# Fitting a minibinder to PaaI

Any binder for this site has to compete with water. Our target is the phenylacetic acid degradation protein homolog PaaI from Sulfolobaceae, and its surface mixes greasy side chains with charged and polar groups. Covering the greasy ones is favorable, but burying their polar neighbors costs energy unless they get new partners. How can a 63-residue minibinder strike that balance?

Here is the target: MKESPFLKFLNIELEEIREGYARVSGVVAKDFLNLHNTAHGSFIFAIADAAFEYISNFSRDSVALHMDIDFRRPVKEGEKVIAEAFEESSGKTTSLYRIIVKNEDGKLVAYVTALVYHLDN

And here is our starting binder: SVVSIPELEGLSEAQARFYAALLKRRVAPGTGTGTLRITDLRGRVYRWTYDAKTRPLRIERLR

In silico complex, binder last:
Amino acid sequence: MKESPFLKFLNIELEEIREGYARVSGVVAKDFLNLHNTAHGSFIFAIADAAFEYISNFSRDSVALHMDIDFRRPVKEGEKVIAEAFEESSGKTTSLYRIIVKNEDGKLVAYVTALVYHLDN
Amino acid sequence: SVVSIPELEGLSEAQARFYAALLKRRVAPGTGTGTLRITDLRGRVYRWTYDAKTRPLRIERLR
């Protein structure tokens, strides 16, 4: 399974992958802070996107048609975040995924949905 | 034009182009389009749309 050079640069780690589920983690580094000294939204999106890429391409080639991200809670430097991806609905042509990003205390950091198109349908 | 989204403030132009390229990779197979809807911490809603023909990535505030 290939790792993106971008995800390697961000030090985002795959913790678990199986049909219908993926979990990744990362730590908010100083270099990834926004102007408010919390985790940059692009880092939070990148960790959710990593979990999404793993789950959506586990057994099928898939591309996103639409994604929705709701930022719910800031994360500070040095904090660990965990992104979990779940298959909510699977179809021949499209599938729907939910990705939940939480901090170490289990609080919701971001909520993501993704609608994908299957290339080999 | 750049729309200010608090969680994304401080994004340099180079970082914005890299992020747009990542969205292109995920959401626009071939000549297609893709969208990302973002709700920030204050409840403001934005739509980022990638279209293979209309670079760079378009951003609009919805609410």

All the structures and binding effects we discuss are computed predictions, not laboratory measurements. Each mutant is built on the best design so far, which I call the reference, and is compared with it. Residues belong to the binder unless I assign them to the target.

## The binder's loops and helix

We begin with L11Y+L23P, and predicted affinity is about unchanged. A loop gains an aromatic ring and the helix gains a proline, which generally strains helices. Neither design settles into a reliable position on the target, so we have no contacts to compare, and the start remains our reference.

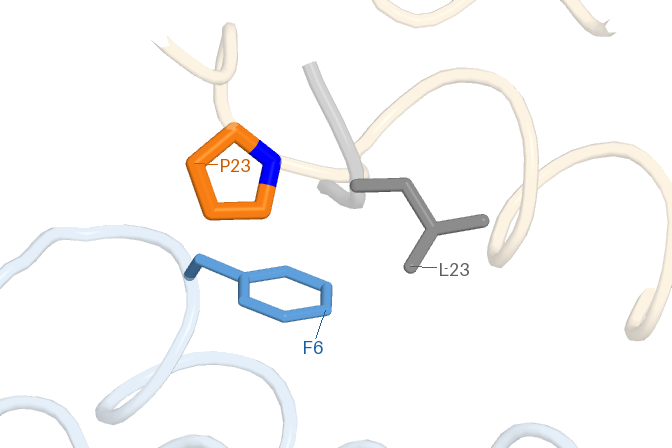
L23P near target F6, with the old binder laid onto the new pose; in the close-ups, old side chains are gray, new ones orange and target residues blue. These views use one predicted model apiece and draw its polar contacts as dashes; only those that persist from model to model count as bonds in the text.

With E7D+Y50F, predicted affinity again holds level. These are conservative edits, shortening an acid in a loop and removing a hydroxyl from the second strand. The binder's placement stays uncertain, and we keep neither.

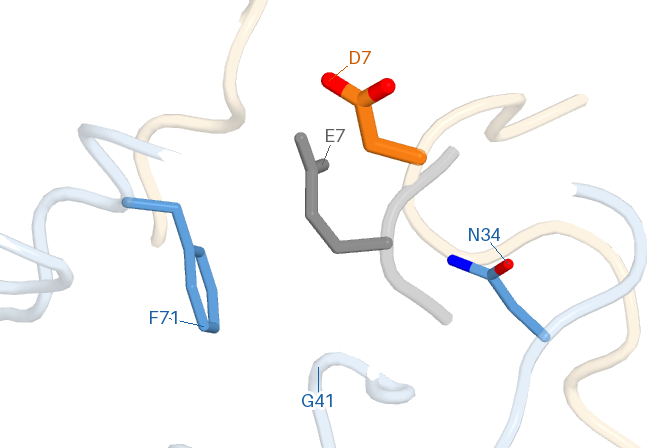
E7D, drawn with target N34, G41 and F71.

P6E+G10R is expected to bind about as well as the reference. Replacing proline and glycine with charged residues can alter a loop's flexibility, but still no definite binding mode emerges, so the reference stands.

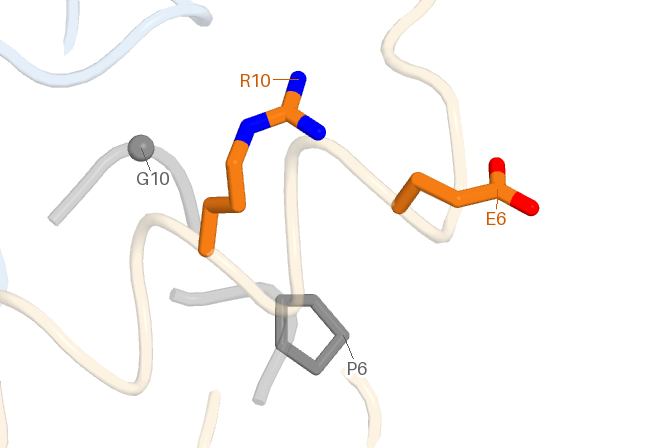
P6E+G10R, with the old binder laid onto the new pose and no target residue near enough to draw.

Now take F18L+L22K, for which predicted affinity falls. The helix gives up an aromatic ring and trades a leucine for a charge. It may be losing useful hydrophobic surface, but with neither complex well defined, contacts cannot confirm that. We discard the pair.

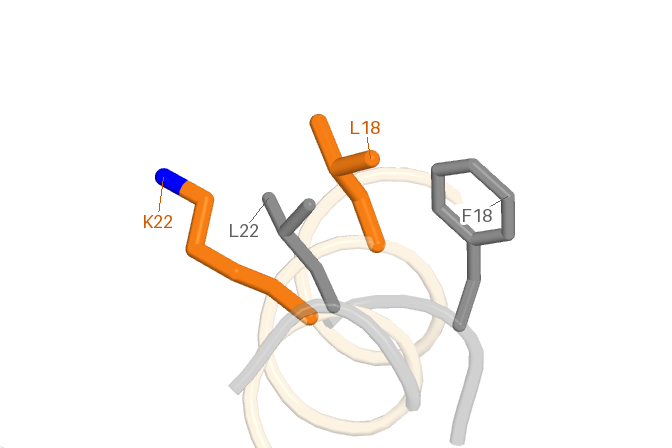
F18L+L22K, with the old binder laid onto the new pose and no target residue within drawing range.

## The strands and their neighboring loops

The mutant W48F+P56R is expected to be a much stronger binder. For the first time we have a well-defined complex, yet neither F48 in the second strand nor R56 in the third touches the target consistently. Perhaps they help the binder's own sheet take a suitable shape, though we cannot separate their effects. Both go into the new reference.

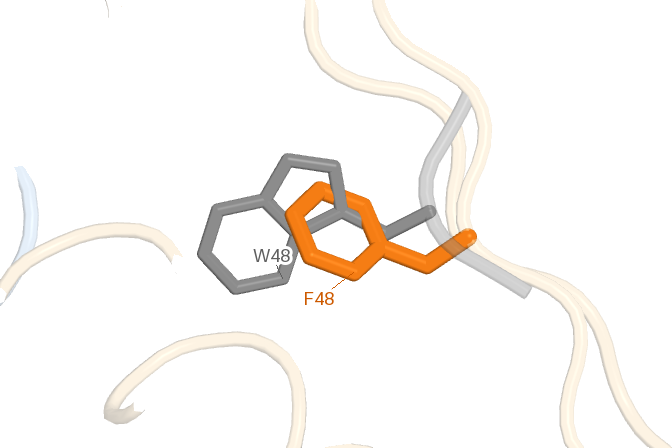
W48F, with no target residue close enough to show.

For A28V+L41M, predicted affinity decreases. Both loop positions keep their partners: residue 28 rests on target V63, and residue 41 on target F71, R72, R73 and P74. Meanwhile R26 exchanges packing against target F52 for target A64. These small shifts do not clearly explain the loss, and we keep the reference.

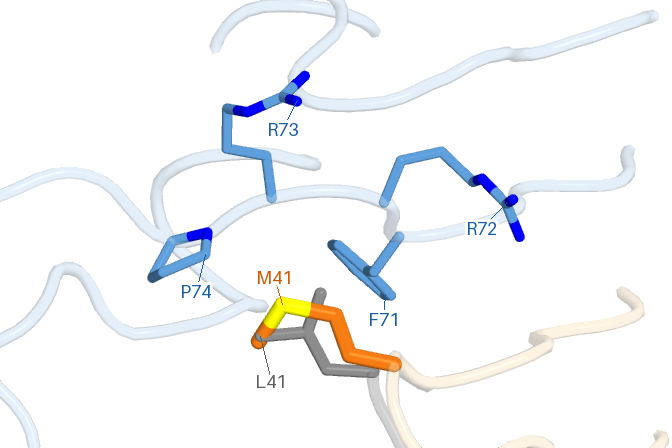
L41M beside target F71, R72, R73 and P74.

Next comes I38R+T39W, and predicted affinity falls sharply. In the reference, I38 of the first strand lies against target I69 and F71. T39 forms backbone hydrogen bonds with those same residues and also bonds to target D70. The mutant has no dependable placement at all. Plausibly, a charge on a hydrophobic patch and a bulky ring at a polar position together disrupt the strand pairing. Neither edit stays.

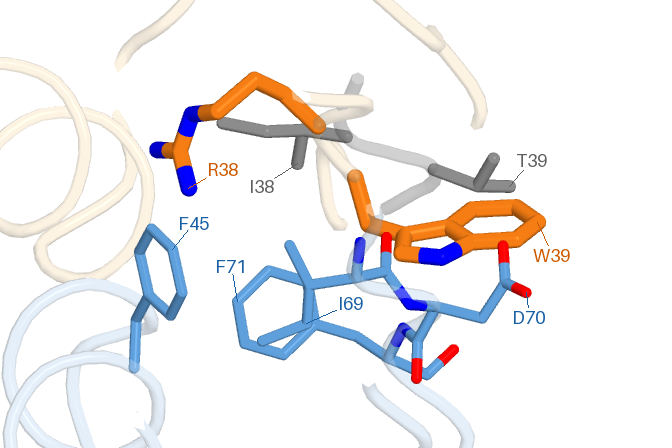
I38R+T39W, with the mutant laid onto the earlier design's pose beside target F45, I69, D70 and F71.

With G34A+R42D, predicted affinity rises. G34 only grazes target A64 and L65, whereas alanine's methyl group lets it pack against that leucine. Loop residue 42 has no lasting target contact in either form. Elsewhere, Q15 gains a hydrogen bond to target H40, F18 reaches target L10, and Y19 bonds to the backbone of target G41, although A28 eases away from target V63. The helix may be seating better, but the credit belongs to the pair, and we carry both forward.

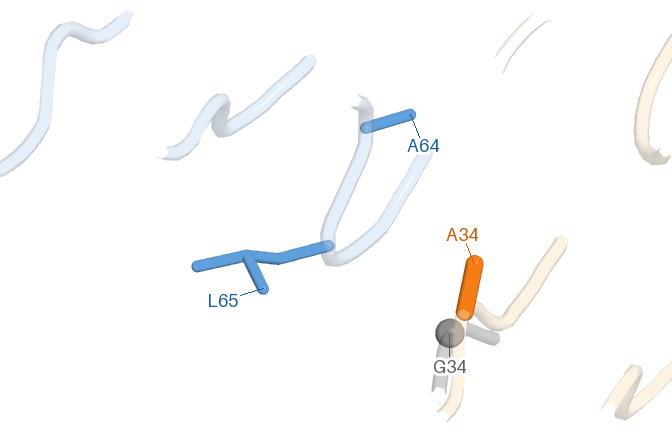
G34A next to target A64 and L65.

## The helix face and its borders

R25F+A28L is expected to be a far weaker binder. R25 in the helix leans on target F6, and the phenylalanine fails to keep that contact. L28 does reach target V63 and L119, where alanine only brushes the valine, but the new contacts of Q15, F18 and Y19 disappear. Extra packing at the loop apparently cannot compensate for a loosened helix, so the reference is unchanged.

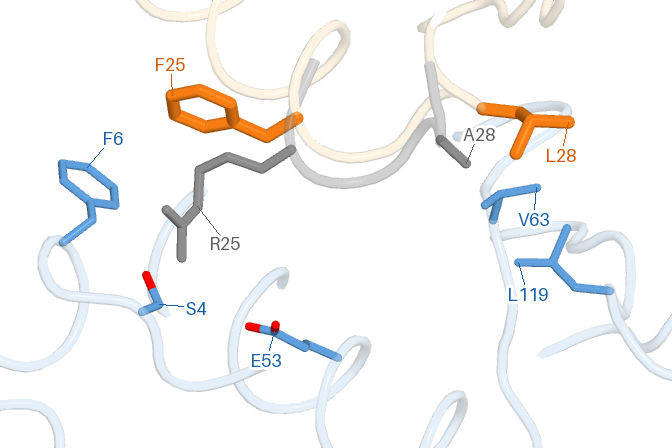
R25F+A28L among target S4, F6, E53, V63 and L119.

When we try T33F+L36Y in the first strand, predicted affinity decreases steeply. F33, like the threonine, hardly meets the target. Y36 sits on target F45 and M67 as leucine does, but it is larger and brings a hydroxyl to a greasy surface. A28 regains target V63 while the same helix contacts vanish, which suggests that added bulk shifts the binder. We set this mutant aside.

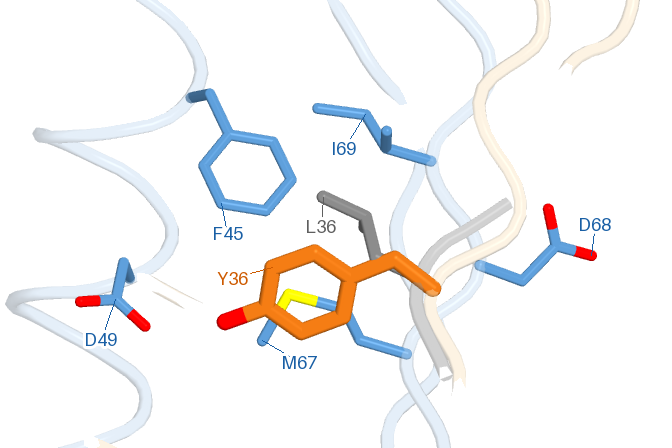
L36Y with target F45, D49, M67, D68 and I69.

F18W+L41P brings a large fall in predicted affinity. F18 nestles among target F6, L10, S42 and A46, and of those the bigger tryptophan keeps only F6 and S42. Proline retains target F71 but gives up leucine's reach across target R72, R73 and P74. R25 gains a salt bridge to target E53, yet both edited positions lose packing, and either could be responsible. Both edits are dropped.

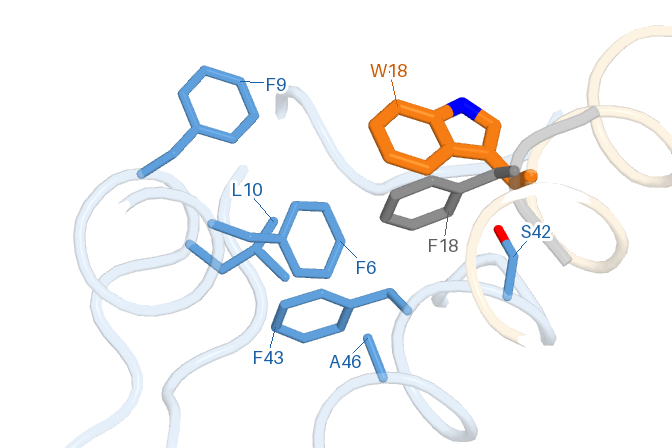
F18W surrounded by target F6, F9, L10, S42, F43 and A46.

Predicted affinity stays about the same with A28F+R37K. Lysine preserves the arginine's salt bridge to target D68 and its backbone hydrogen bonds to target M67 and I69, so either positive side chain seems to serve. F28 finds target L119 in place of alanine's glancing touch on target V63, and R25 pairs with target E53. With no net benefit, the reference stands.

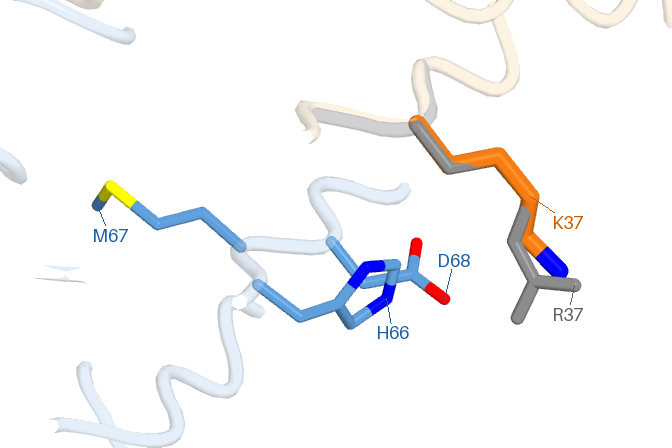
R37K alongside target H66, M67 and D68.

For Y19F+L41V, predicted affinity decreases greatly. The ring at 19 still covers target G41, S42, F45 and F71, but without its hydroxyl it loses the hydrogen bonds to the backbone of target G41 and S42. The shorter valine no longer reaches target P74. Q15's bond to target H40 and F18's contact with target L10 also go. Polar and hydrophobic losses probably both matter, and we keep neither edit.

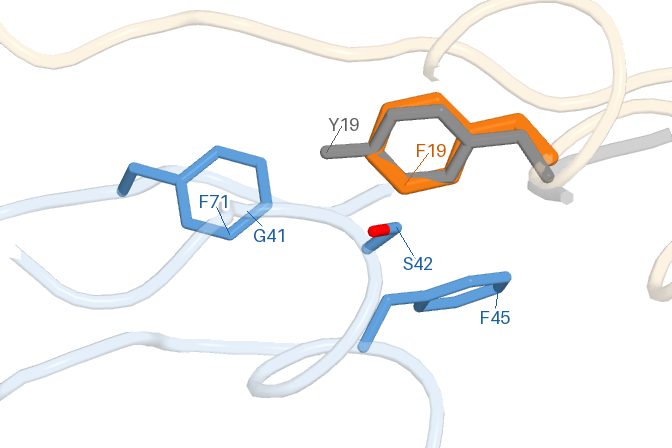
Y19F against target G41, S42, F45 and F71.

We expect R26K+A34G to be a much weaker binder. R26 packs against target D49, F52 and E53 and forms salt bridges with both acids. Lysine keeps those bridges and the backbone bond to target A64, but its packing is confined to target F52 and A64. Glycine gives up the snug contact with target L65. The helix contacts that arrived with G34A+R42D disappear, and A28 returns to target V63. That fits a role for the alanine methyl, though R26K prevents a clean test. We retain R26 and A34.

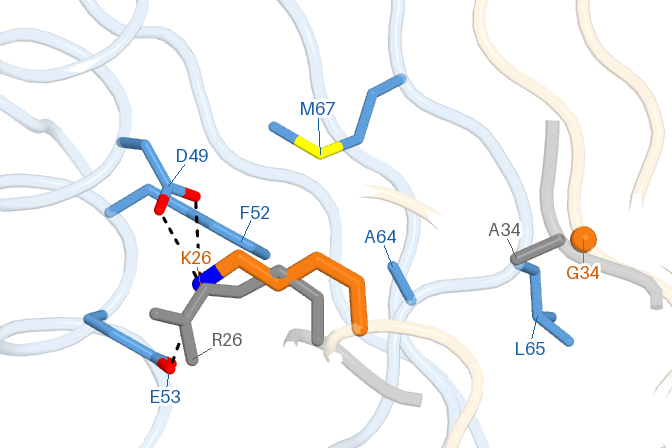
R26K+A34G with target D49, F52, E53, A64, L65 and M67.

In the mutant Y19F+T33I, predicted affinity falls. Again the ring keeps its packing but loses its hydrogen bonds, and F18 slips off target L10. Residue 33 only skims target L65 before and after. The missing hydroxyl is therefore the likelier cause, and the steeper fall with Y19F+L41V suggests that valine carries a cost of its own. The reference stays.

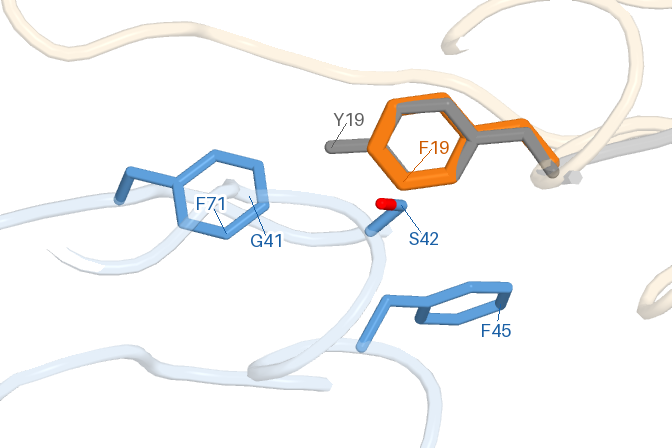
Y19F in this mutant, shown with target G41, S42, F45 and F71.

## The strand edge and the adjoining loop

With K24Q+T39N, predicted affinity increases. Helix residue 24 makes no persistent target contact either way. N39 does what threonine does, pairing with the backbone of target I69 and F71 while touching and hydrogen bonding to target D70. Q15 even loses its bond to target H40, so the contacts do not explain the gain. This mutant becomes the reference.

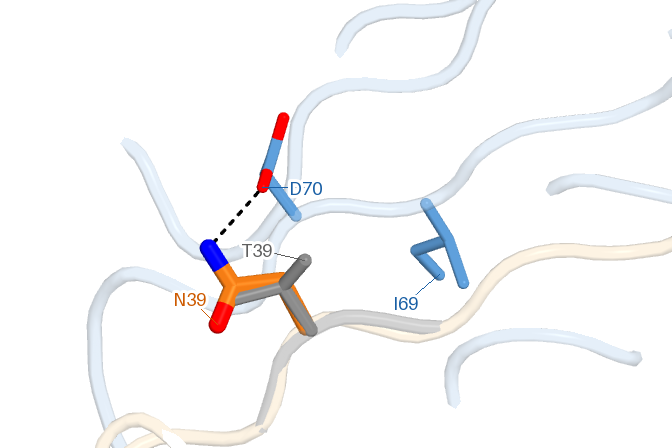
T39N beside target I69 and D70.

Turning to I38V+L41N, we see predicted affinity fall a long way. The smaller valine still meets target I69 and F71. Asparagine, however, merely brushes target F71 and R72, where leucine covers the target from F71 through P74. Losing that hydrophobic cover is the more visible explanation, although I38V may contribute. We take neither edit.

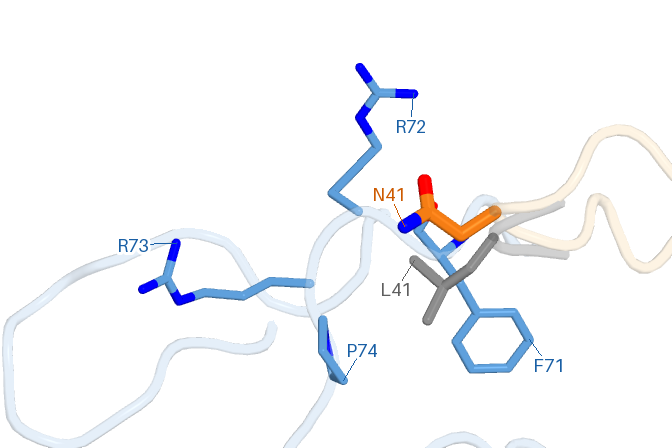
L41N near target F71, R72, R73 and P74.

## The whole interface

Our best design carries W48F+P56R, G34A+R42D and K24Q+T39N. It has a confidently modelled interface and is expected to be a far stronger binder than the start.

Here is its sequence: SVVSIPELEGLSEAQARFYAALLQRRVAPGTGTATLRINDLDGRVYRFTYDAKTRRLRIERLR

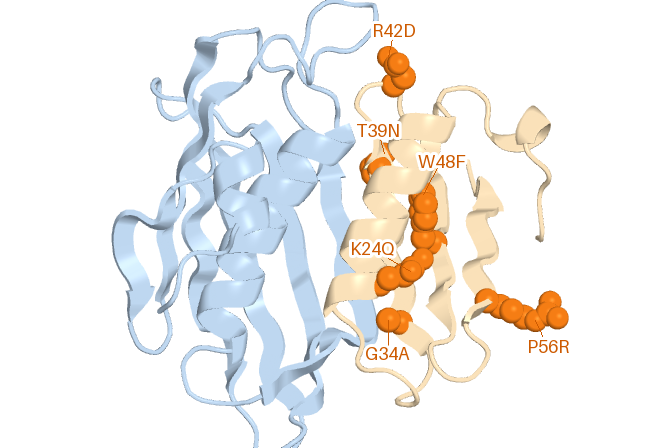
The final complex, with the target in pale blue, the binder in pale orange and side chains that differ from the start as orange spheres.

So what does PaaI want? The predictions favor a binder strand that pairs with the target's, using the backbones of T35, R37 and N39 against target L65, M67, I69 and F71. Its side chains alternate in character. A34, L36 and I38 supply compact hydrophobic groups, while polar T35 meets target H66, a positive residue at 37 meets target D68, and a small polar residue at 39 meets target D70. Just beyond, leucine is favored at 41 to cover target F71 through P74. Every mutant replacing it has lower predicted affinity, though each also carries a second edit.

On the helix, the predictions favor phenylalanine at 18 and leucine at 22 against the hydrophobic surface around target F6 and A46, with R25 also resting on target F6. Q15 lies against target H40, Y19 offers both a ring for packing and a hydroxyl for the target backbone, and R26 bridges target D49 and E53. Away from the interface, F48 and R56 are worth keeping together.

Because all edits come in pairs, the warnings are inferences. The predictions discourage extra bulk at 18 or 36, a charge at 38 alongside a large ring at 39, removal of the hydroxyl at 19, and any new contact at the margins that costs the helix its fit.